The target is a PqqD family protein from an Ignavibacteria bacterium.

Target sequence, possibly a single domain: MIKSIFKKLSKQKTRIQNQVNLYDLIPQRNFEYEINKENLVNILVPKFSNKFLVQNLLPRLKAPYIKIKLDEIGSAVWLEIDGQKNVGEIARQLEERFGERIQPIEERLAKFFAQLNSNKFITFKKKE

Starting nanobody, numbered sequentially like the target: EVQLVESGGGLVQPGGSLRLSCAASGRTFSIYNMAWFRQAPGQEREFVAGISDPFGTTLYADSVRGRFTNSRDNSKNTLYLQMNSLRAEDTAVYYCAASRSNIILEMLLPGAMDYWGQGTLVTVSS

Predicted complex (target, then binder):
């Protein structure tokens, strides 16, 4: 019953989501990170991303992380993700910092946040 | 279609450096992932280094981390691999590959790549 309800809502939600502005969504990080020697972000992704295997195997394997290194601008975006600011607020802060270097900011951030979400590096929540 | 052309391979002594280039042309606007793979004689292709749009997200094989640096020229659709501190075991044909997928970890998988270059030979020998 719950899955059937989600299927119906998903079809309706697809039409509604086409109207939802990415800039209103609030990103939240799903993975730990470190600052490397170049002062850039490495996202730490466990090699076993399967939920069951992570719970049962990762602690036993001394498992290394896969390190996903972000460039200067990508690192700045990642560090602004605090679970409180929406994408629009993040975009304004980054535009102030980087100016022309981040343009065209709307297209580039949309691609980046979609990439982060598709890779499960973030989730979105909607505020109010 | 997308075409990928590698250049910059050659013969170098151990400890030396080389810079590989991969020029992408054609309908490159849909490409997220670009990666270097290498294949030594009798071996399968293995991932070396990758970079993903839009903000140059990079990933390295453990065997090259700290020695190789991947970078991209945003204006020329050109991927570079700076290879320093080369070793005999780095000898291989190096391939550039590209994918339309925005799943970053798929760049580790040769089978997930949509386009391939012809390769450039790197020989590290004293």
């Amino acid at each position: 019953m719950i899955k059937s309800i989600f299927k119906k809502l998903s079809k309706q939600k697809t039409r509604i989501q086409n109207q939802v502005n990415l800039y209103d969504l609030i990103p939240q990080r799903n993975f730990e990170y470190e600052i490397n020697k170049e002062n850039l972000v490495n996202i730490l992704v466990p090699k076993f991303s399967n939920k069951f295997l992570v719970q049962n195997l990762l602690p036993r394997l001394k498992a290394p992380y896969i390190k996903i290194k972000l460039d200067e601008i990508g690192s700045a975006v990642w560090l602004e993700i605090d679970g409180q600011k929406n994408v629009g607020e993040i975009a304004r802060q980054l535009e102030e910092r980087f100016g022309e270097r981040i343009q065209p900011i709307e297209e580039r951030l949309a691609k980046f946040f979609a990439q982060l979400n598709s890779n499960k590096f973030i989730t979105f929540k909607k505020k109010e | 279609e997308v075409q990928l052309v590698e250049s910059g391979g050659g013969l170098v002594q151990p400890g030396g450096s080389l810079r590989l280039s991969c020029a992408a042309s054609g309908r490159t606007f849909s490409i997220y992932n670009m990666a270097w793979f290498r294949q030594a004689p009798g071996q399968e292709r293995e991932f070396v280094a990758g970079i993903s749009d839009p903000f140059g997200t990079t990933l390295y094989a453990d065997s090259v981390r700290g020695r190789f640096t991947n970078s991209r020229d945003n204006s020329k659709n050109t991927l570079y691999l700076q290879m320093n501190s080369l070793r005999a075991e780095d000898t291989a044909v190096y391939y550039c590959a590209a994918s339309r997928s925005n799943i970053i970890l798929e760049m580790l998988l040769p089978g997930a790549m949509d386009y391939w270059g012809q390769g450039t030979l790197v020989t590290v020998s004293s």

Every structure and binding outcome here is a computed prediction, and none comes from an assay.

What happens when the nanobody's CDR2 takes the mutation D53S?

Prediction: The design is predicted to bind better, and D53S is carried forward. Aspartate and serine both hydrogen bond through the backbone to the target's Q115, while nanobody L59 loses touch with target I66. These contacts do not explain the gain, though a small, neutral side chain may be easier to accommodate here.

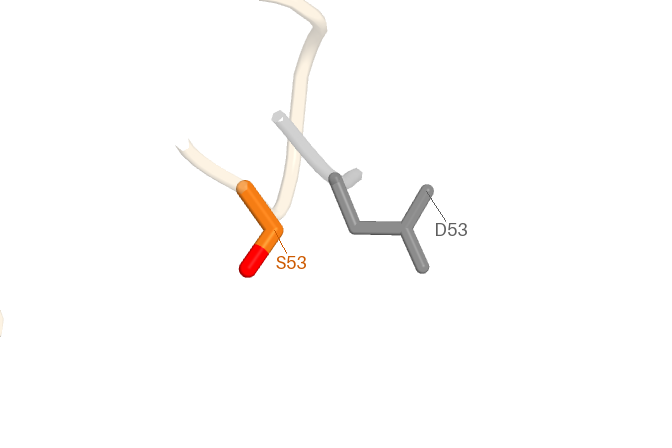
D53S is shown with no target residue near enough to draw; close-ups use gray for the old side chain, orange for the new and blue for target residues. Throughout, dashed lines are the polar contacts of just the one model drawn; the description keeps to bonds found in a majority of the models.

How does N102D, in CDR3, compare with the best design so far?

Prediction: Binding is far less likely, by the model, so N102 stays. The backbone hydrogen bond to target N119 survives the added negative charge. Elsewhere, nanobody I104 leaves target I68, while nanobody P54 and R65 reach target R108 and K67, respectively. Losing a hydrophobic contact may contribute, but the size of the drop is unexplained.

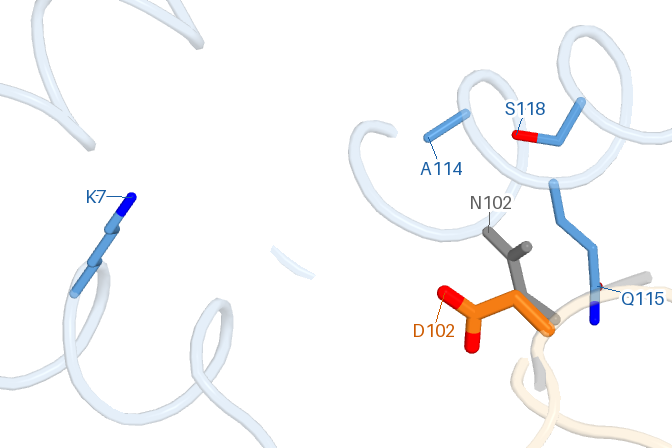
N102D is shown with target K7, A114, Q115 and S118.

What does F55Q do in CDR2?

Prediction: This design is predicted to bind much worse and is set aside. The phenylalanine nestles among target I73, G74, R108, L109 and F112, all in helices. With glutamine, the model cannot place the nanobody reliably. A flexible, polar amide is probably a poor substitute for an aromatic ring in this largely hydrophobic pocket.

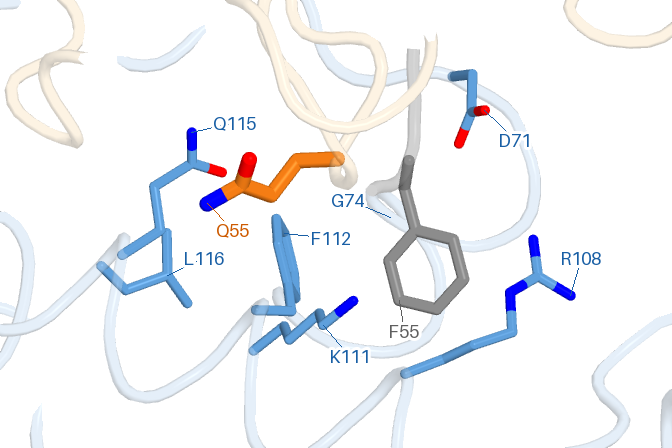
F55Q, overlaid on the earlier design's pose, is shown with target D71, G74, R108, K111, F112, Q115 and L116.

What follows from lengthening a CDR2 side chain with S52Q?

Prediction: The model makes binding far less likely, and S52 is retained. Serine hydrogen bonds to target Q115, whereas glutamine only rests against it, and nanobody I104 loses its own contact with Q115. New contacts from nanobody P54 to target R108 and from the nanobody's F55 backbone to target D71 do not compensate. The longer side chain seems to crowd a spot suited to a short hydroxyl.

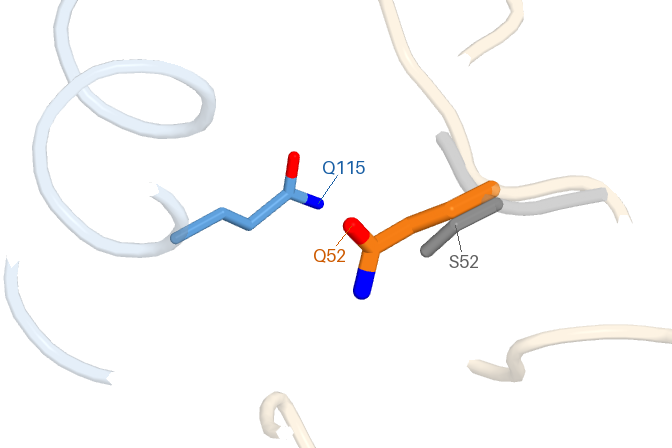
S52Q is shown beside target Q115.

How do the CDR2 mutations S53D and F55Y fare together?

Prediction: The pair is predicted to bind worse, so neither is kept. D53 retains the backbone hydrogen bond to target Q115 and forms a salt bridge with target K111. Y55 stays in the pocket and gains a backbone hydrogen bond with target D71, but no longer reaches target L109. Nanobody Y32 and T57 also pick up target K111 and I68, respectively. Since this design undoes the helpful D53S, the loss cannot be assigned to the tyrosine's hydroxyl.

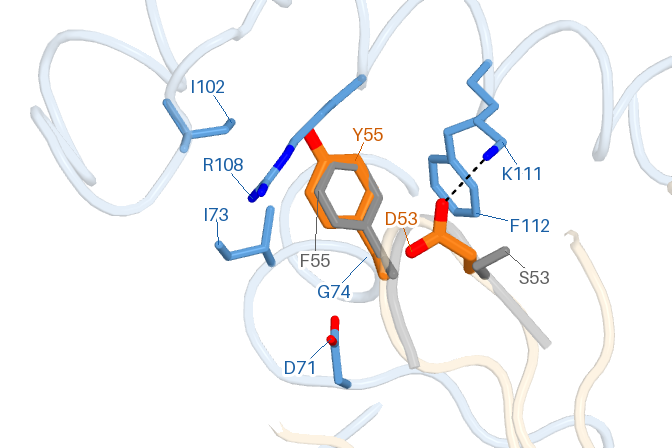
F55Y and S53D are shown with target D71, I73, G74, I102, R108, K111 and F112.

What comes of combining P54I in CDR2 with I104L in CDR3?

Prediction: Much worse binding is predicted, and both mutations are dropped. I54 keeps proline's contacts with target K111 and F112 and adds Q115, but the neighbouring nanobody S53 loses its backbone hydrogen bond to Q115. L104 holds on to target Q115, N119 and F121 while losing I68. Nanobody R65 gains target K67. Both mutations remain hydrophobic, which suggests that shape matters, although their effects cannot be separated.

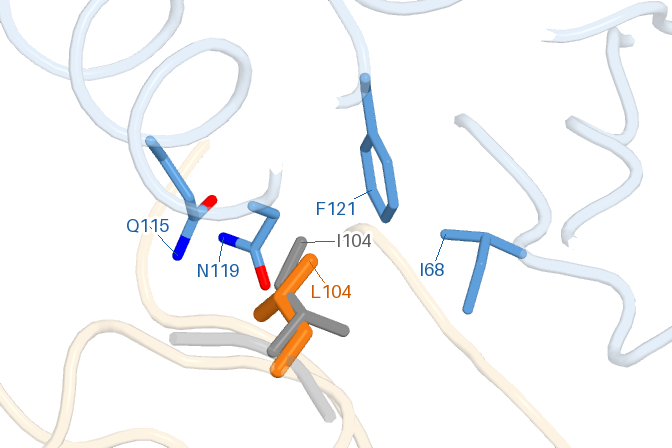
I104L is shown with target I68, Q115, N119 and F121.

What about P54S in CDR2 alongside L109F in CDR3?

Prediction: This design is far less likely to bind, by the model, and is not adopted. S54 still touches target F112 and hydrogen bonds to Q115, but gives up K111. Nanobody L109 lies against target F52 and N56, whereas its replacement finds no lasting partner. The nanobody's S53 bond to target Q115 disappears again, its I104 leaves target I68, and its R65 meets target K67. Either mutation could be responsible.

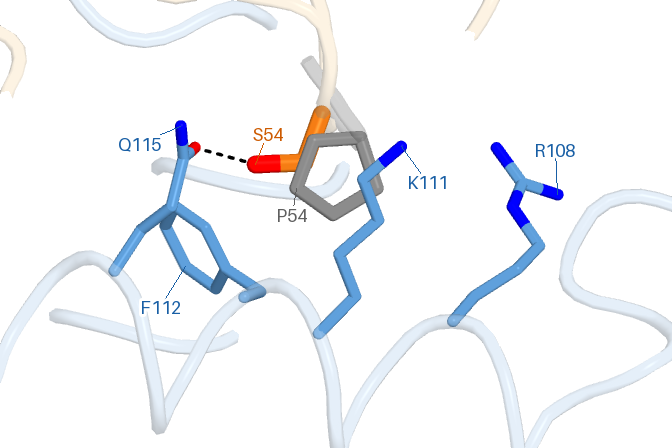
P54S is shown with target R108, K111, F112 and Q115.

What is the effect of G56S in CDR2 with M113F in CDR3?

Prediction: Binding is predicted to be better, making this the best design so far. Serine preserves glycine's backbone hydrogen bonding to target D71 and also fits against that residue. Neither methionine nor phenylalanine at nanobody position 113 has a persistent target contact. A snugger fit at D71 is plausible, but so is an indirect effect on CDR3, and both mutations go forward.

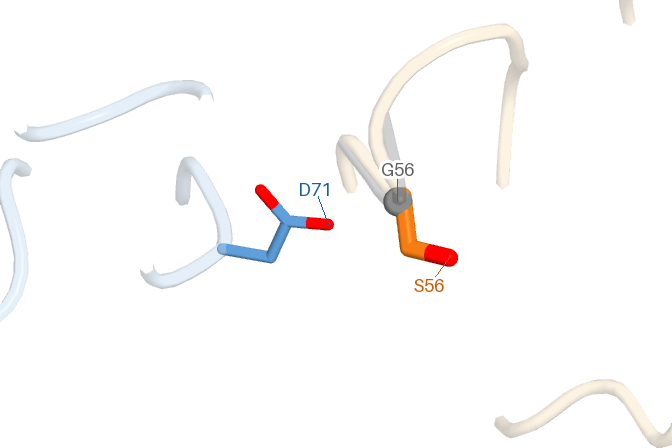
G56S is shown beside target D71.

What happens with lysines in CDR2 and CDR3, through T57K and N102K?

Prediction: The design is predicted to bind far worse and is discarded. Beforehand, T57 sits against target L70, and N102 touches target Q115 while its backbone hydrogen bonds to N119. Afterwards, the model finds no dependable binding arrangement. Long, positive side chains may suit this lysine-rich target poorly, though neither mutation is tested alone.

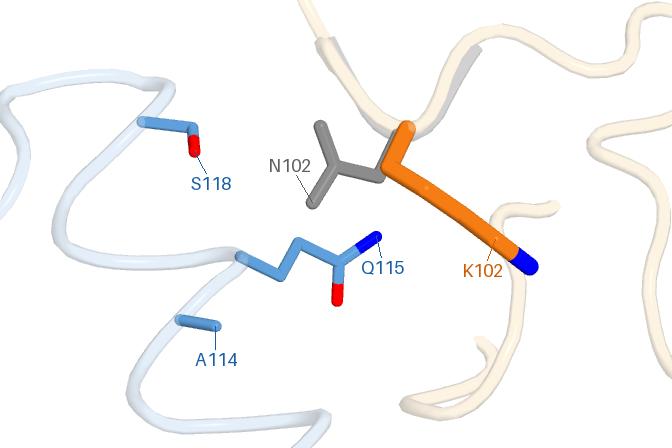
N102K, overlaid on the earlier design's pose, is shown with target A114, Q115 and S118.

How does N102D fare now, accompanied by F29S in CDR1?

Prediction: The model finds binding more likely, and both mutations join the best design so far. D102 keeps asparagine's contacts with target Q115 and N119 and adds a backbone hydrogen bond to Q115. Nanobody position 29 has no regular target contact before or after. N102D alone fares far worse in an earlier design, so its effect appears to depend on the surrounding sequence, and the added bond cannot simply take the credit.

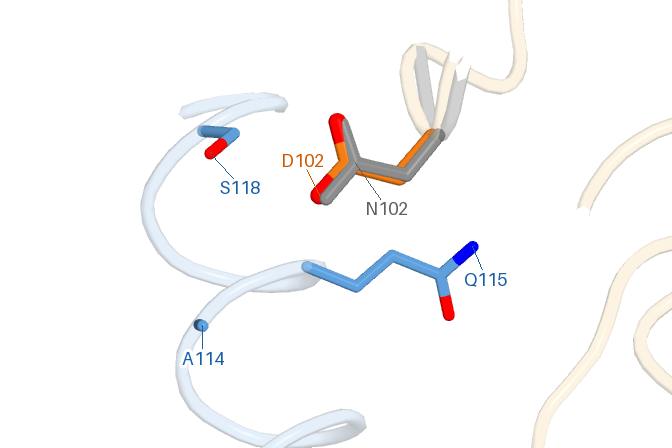
N102D is shown with target A114, Q115 and S118.

What does L59M do in CDR2?

Prediction: Predicted binding is about the same, and L59 remains. Leucine and methionine both lean on I68 in a target strand, although nanobody I104 loses target F121 in the new design. This patch seems to accept either a branched or a flexible hydrophobic side chain.

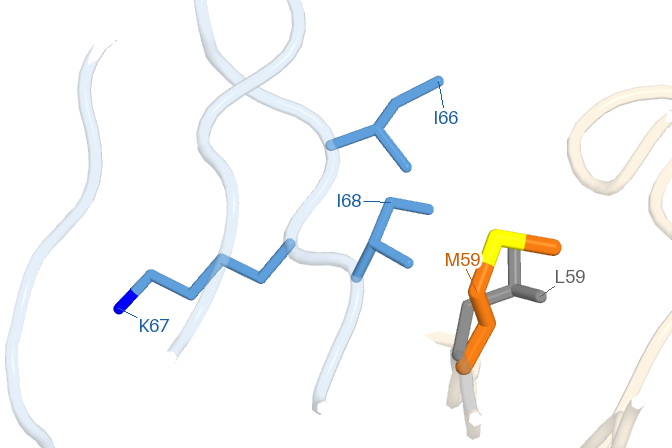
L59M is shown with target I66, K67 and I68.

What is the result of P54Q on its own in CDR2?

Prediction: Binding becomes much less likely, by the model, so proline stays. Glutamine touches the same target residues, K111 and F112, yet nanobody S53 loses its backbone hydrogen bond to target Q115, just as in the designs with isoleucine or serine at 54. Proline's ring restricts the backbone, and probably holds this loop in the shape that the bond requires.

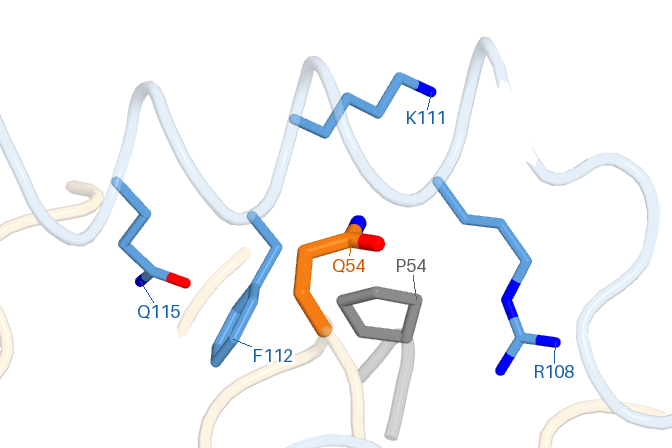
P54Q is shown with target R108, K111, F112 and Q115.

How does the nanobody respond to R100K in CDR3?

Prediction: The design is about as likely to bind, by the model, and R100 is left in place. Neither side chain makes sustained contact with the target. Exchanging one long, positive residue for another presumably gives the interface little to respond to.

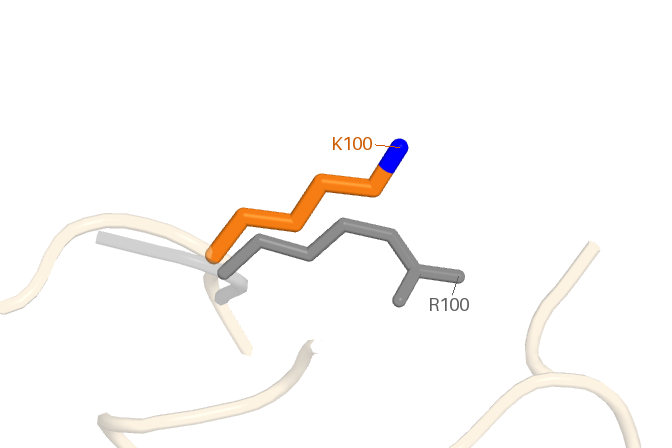
R100K is shown with no target residue near enough to draw.

What happens when D102N restores the asparagine in CDR3?

Prediction: There is little change in predicted binding, and D102 is kept. Asparagine touches target Q115 and retains the backbone hydrogen bond to N119, but lacks the one to Q115. Nanobody I104 also loses target F121. The negative charge therefore seems dispensable in this setting. That points to F29S as the likelier source of the earlier paired gain, for reasons the contacts do not reveal.

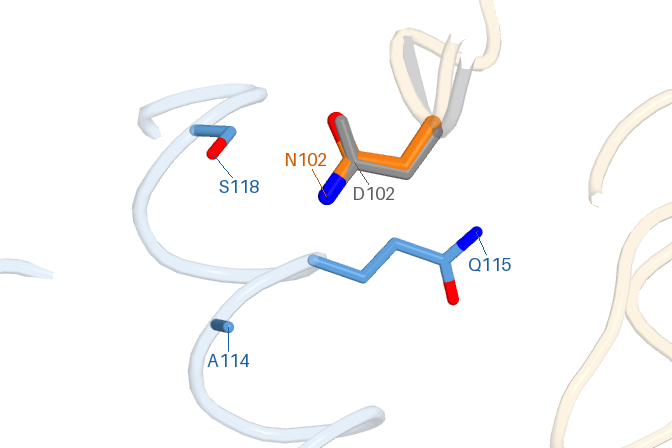
D102N is shown with target A114, Q115 and S118.

What do S56G in CDR2 and L105F in CDR3 do together?

Prediction: The combination is predicted to bind much worse and is not kept. Position 56 goes from hydrogen bonding with target D71 to merely grazing K69 and D71. F105 extends leucine's contact with target I66 to target L53 and I68. Nanobody Y32, F55 and L108 gain contacts too, but the framework's D62 loses its salt bridge with target K47. Glycine bonds to D71 in an earlier design, so the bulky ring may be shifting the nanobody, though this pair cannot establish that.

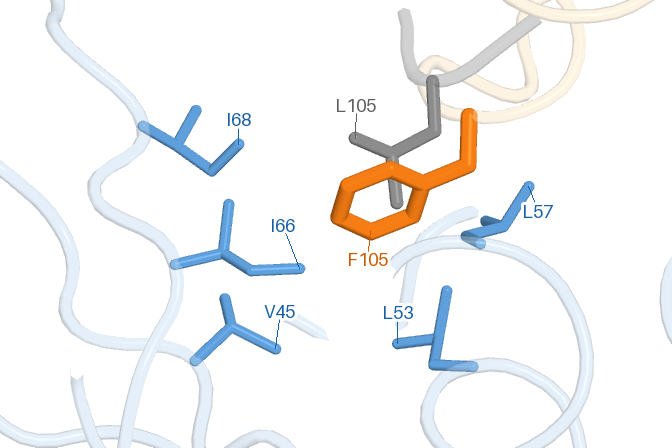
L105F is shown with target V45, L53, L57, I66 and I68.

What is the outcome of S56L with L59I, both in CDR2?

Prediction: By the model, binding is less likely, and the best design so far stands. L56 keeps serine's contacts with target D71, and I59 still meets target I68. Nanobody L109 gains target F52 and N56, while nanobody D102 no longer rests against target Q115. Leucine may be a poor neighbour for an acidic residue, or isoleucine's branching may fit less well, but the contacts do not settle it.

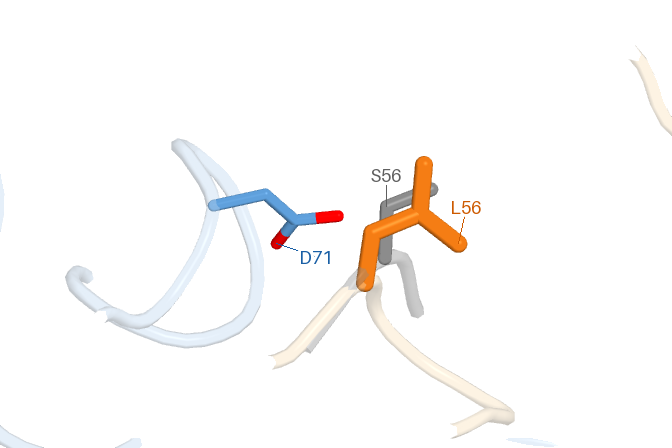
S56L is shown beside target D71.

What does removing a CDR1 hydroxyl with Y32F do?

Prediction: The design is predicted to bind about equally well, and Y32 stays. Tyrosine only brushes target K111 and Q115, and phenylalanine only brushes Q115. At this edge of the interface, the hydroxyl appears to contribute little.

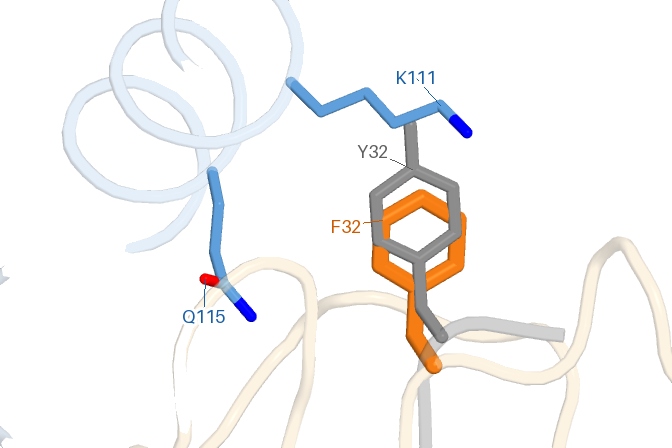
Y32F is shown with target K111 and Q115.

The best design overall carries F29S, D53S, G56S, N102D and M113F. It is predicted to bind far better than the starting nanobody, and the model is confident of its interface.

Final sequence: EVQLVESGGGLVQPGGSLRLSCAASGRTSSIYNMAWFRQAPGQEREFVAGISSPFSTTLYADSVRGRFTNSRDNSKNTLYLQMNSLRAEDTAVYYCAASRSDIILEMLLPGAFDYWGQGTLVTVSS

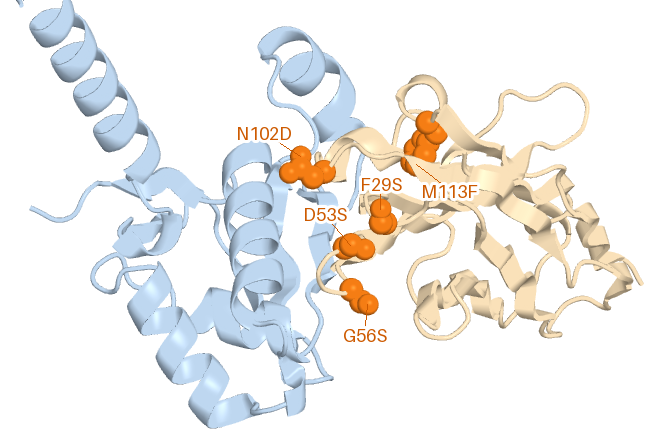
The final complex shows the target in pale blue, the nanobody in pale orange and the side chains that differ from the start as orange spheres.

Against this target, the predictions favor a well-shaped CDR2. Nanobody F55 supplies an aromatic ring for the pocket around target I73, L109 and F112, and P54 appears to brace the loop. Small serines at nanobody positions 52 and 53 hydrogen bond to target Q115, the latter through its backbone. Nanobody S56 and T58 make backbone bonds with target D71 and K69, and T57 covers target L70. Position 59 accepts leucine or methionine against target I68, while framework D62 pairs with target K47.

In CDR3, the predictions favor keeping the aliphatic I103, I104 and L105, which respectively meet target S118, the patch around I68 and F121, and I66. Nanobody positions 102 and 104 make backbone bonds to target N119, and either aspartate or asparagine serves at 102 in the final setting. S29 and F113 are worth retaining, although any benefit is probably indirect.

The predictions argue against replacing nanobody P54 or putting glutamine at 52 or 55. They also discourage lysines at 57 and 102 and changes to I104 or L105, though that evidence comes only from paired mutations. Extra contacts alone do not raise predicted binding, which seems to depend more on preserving loop shape, backbone hydrogen bonds and a close hydrophobic fit.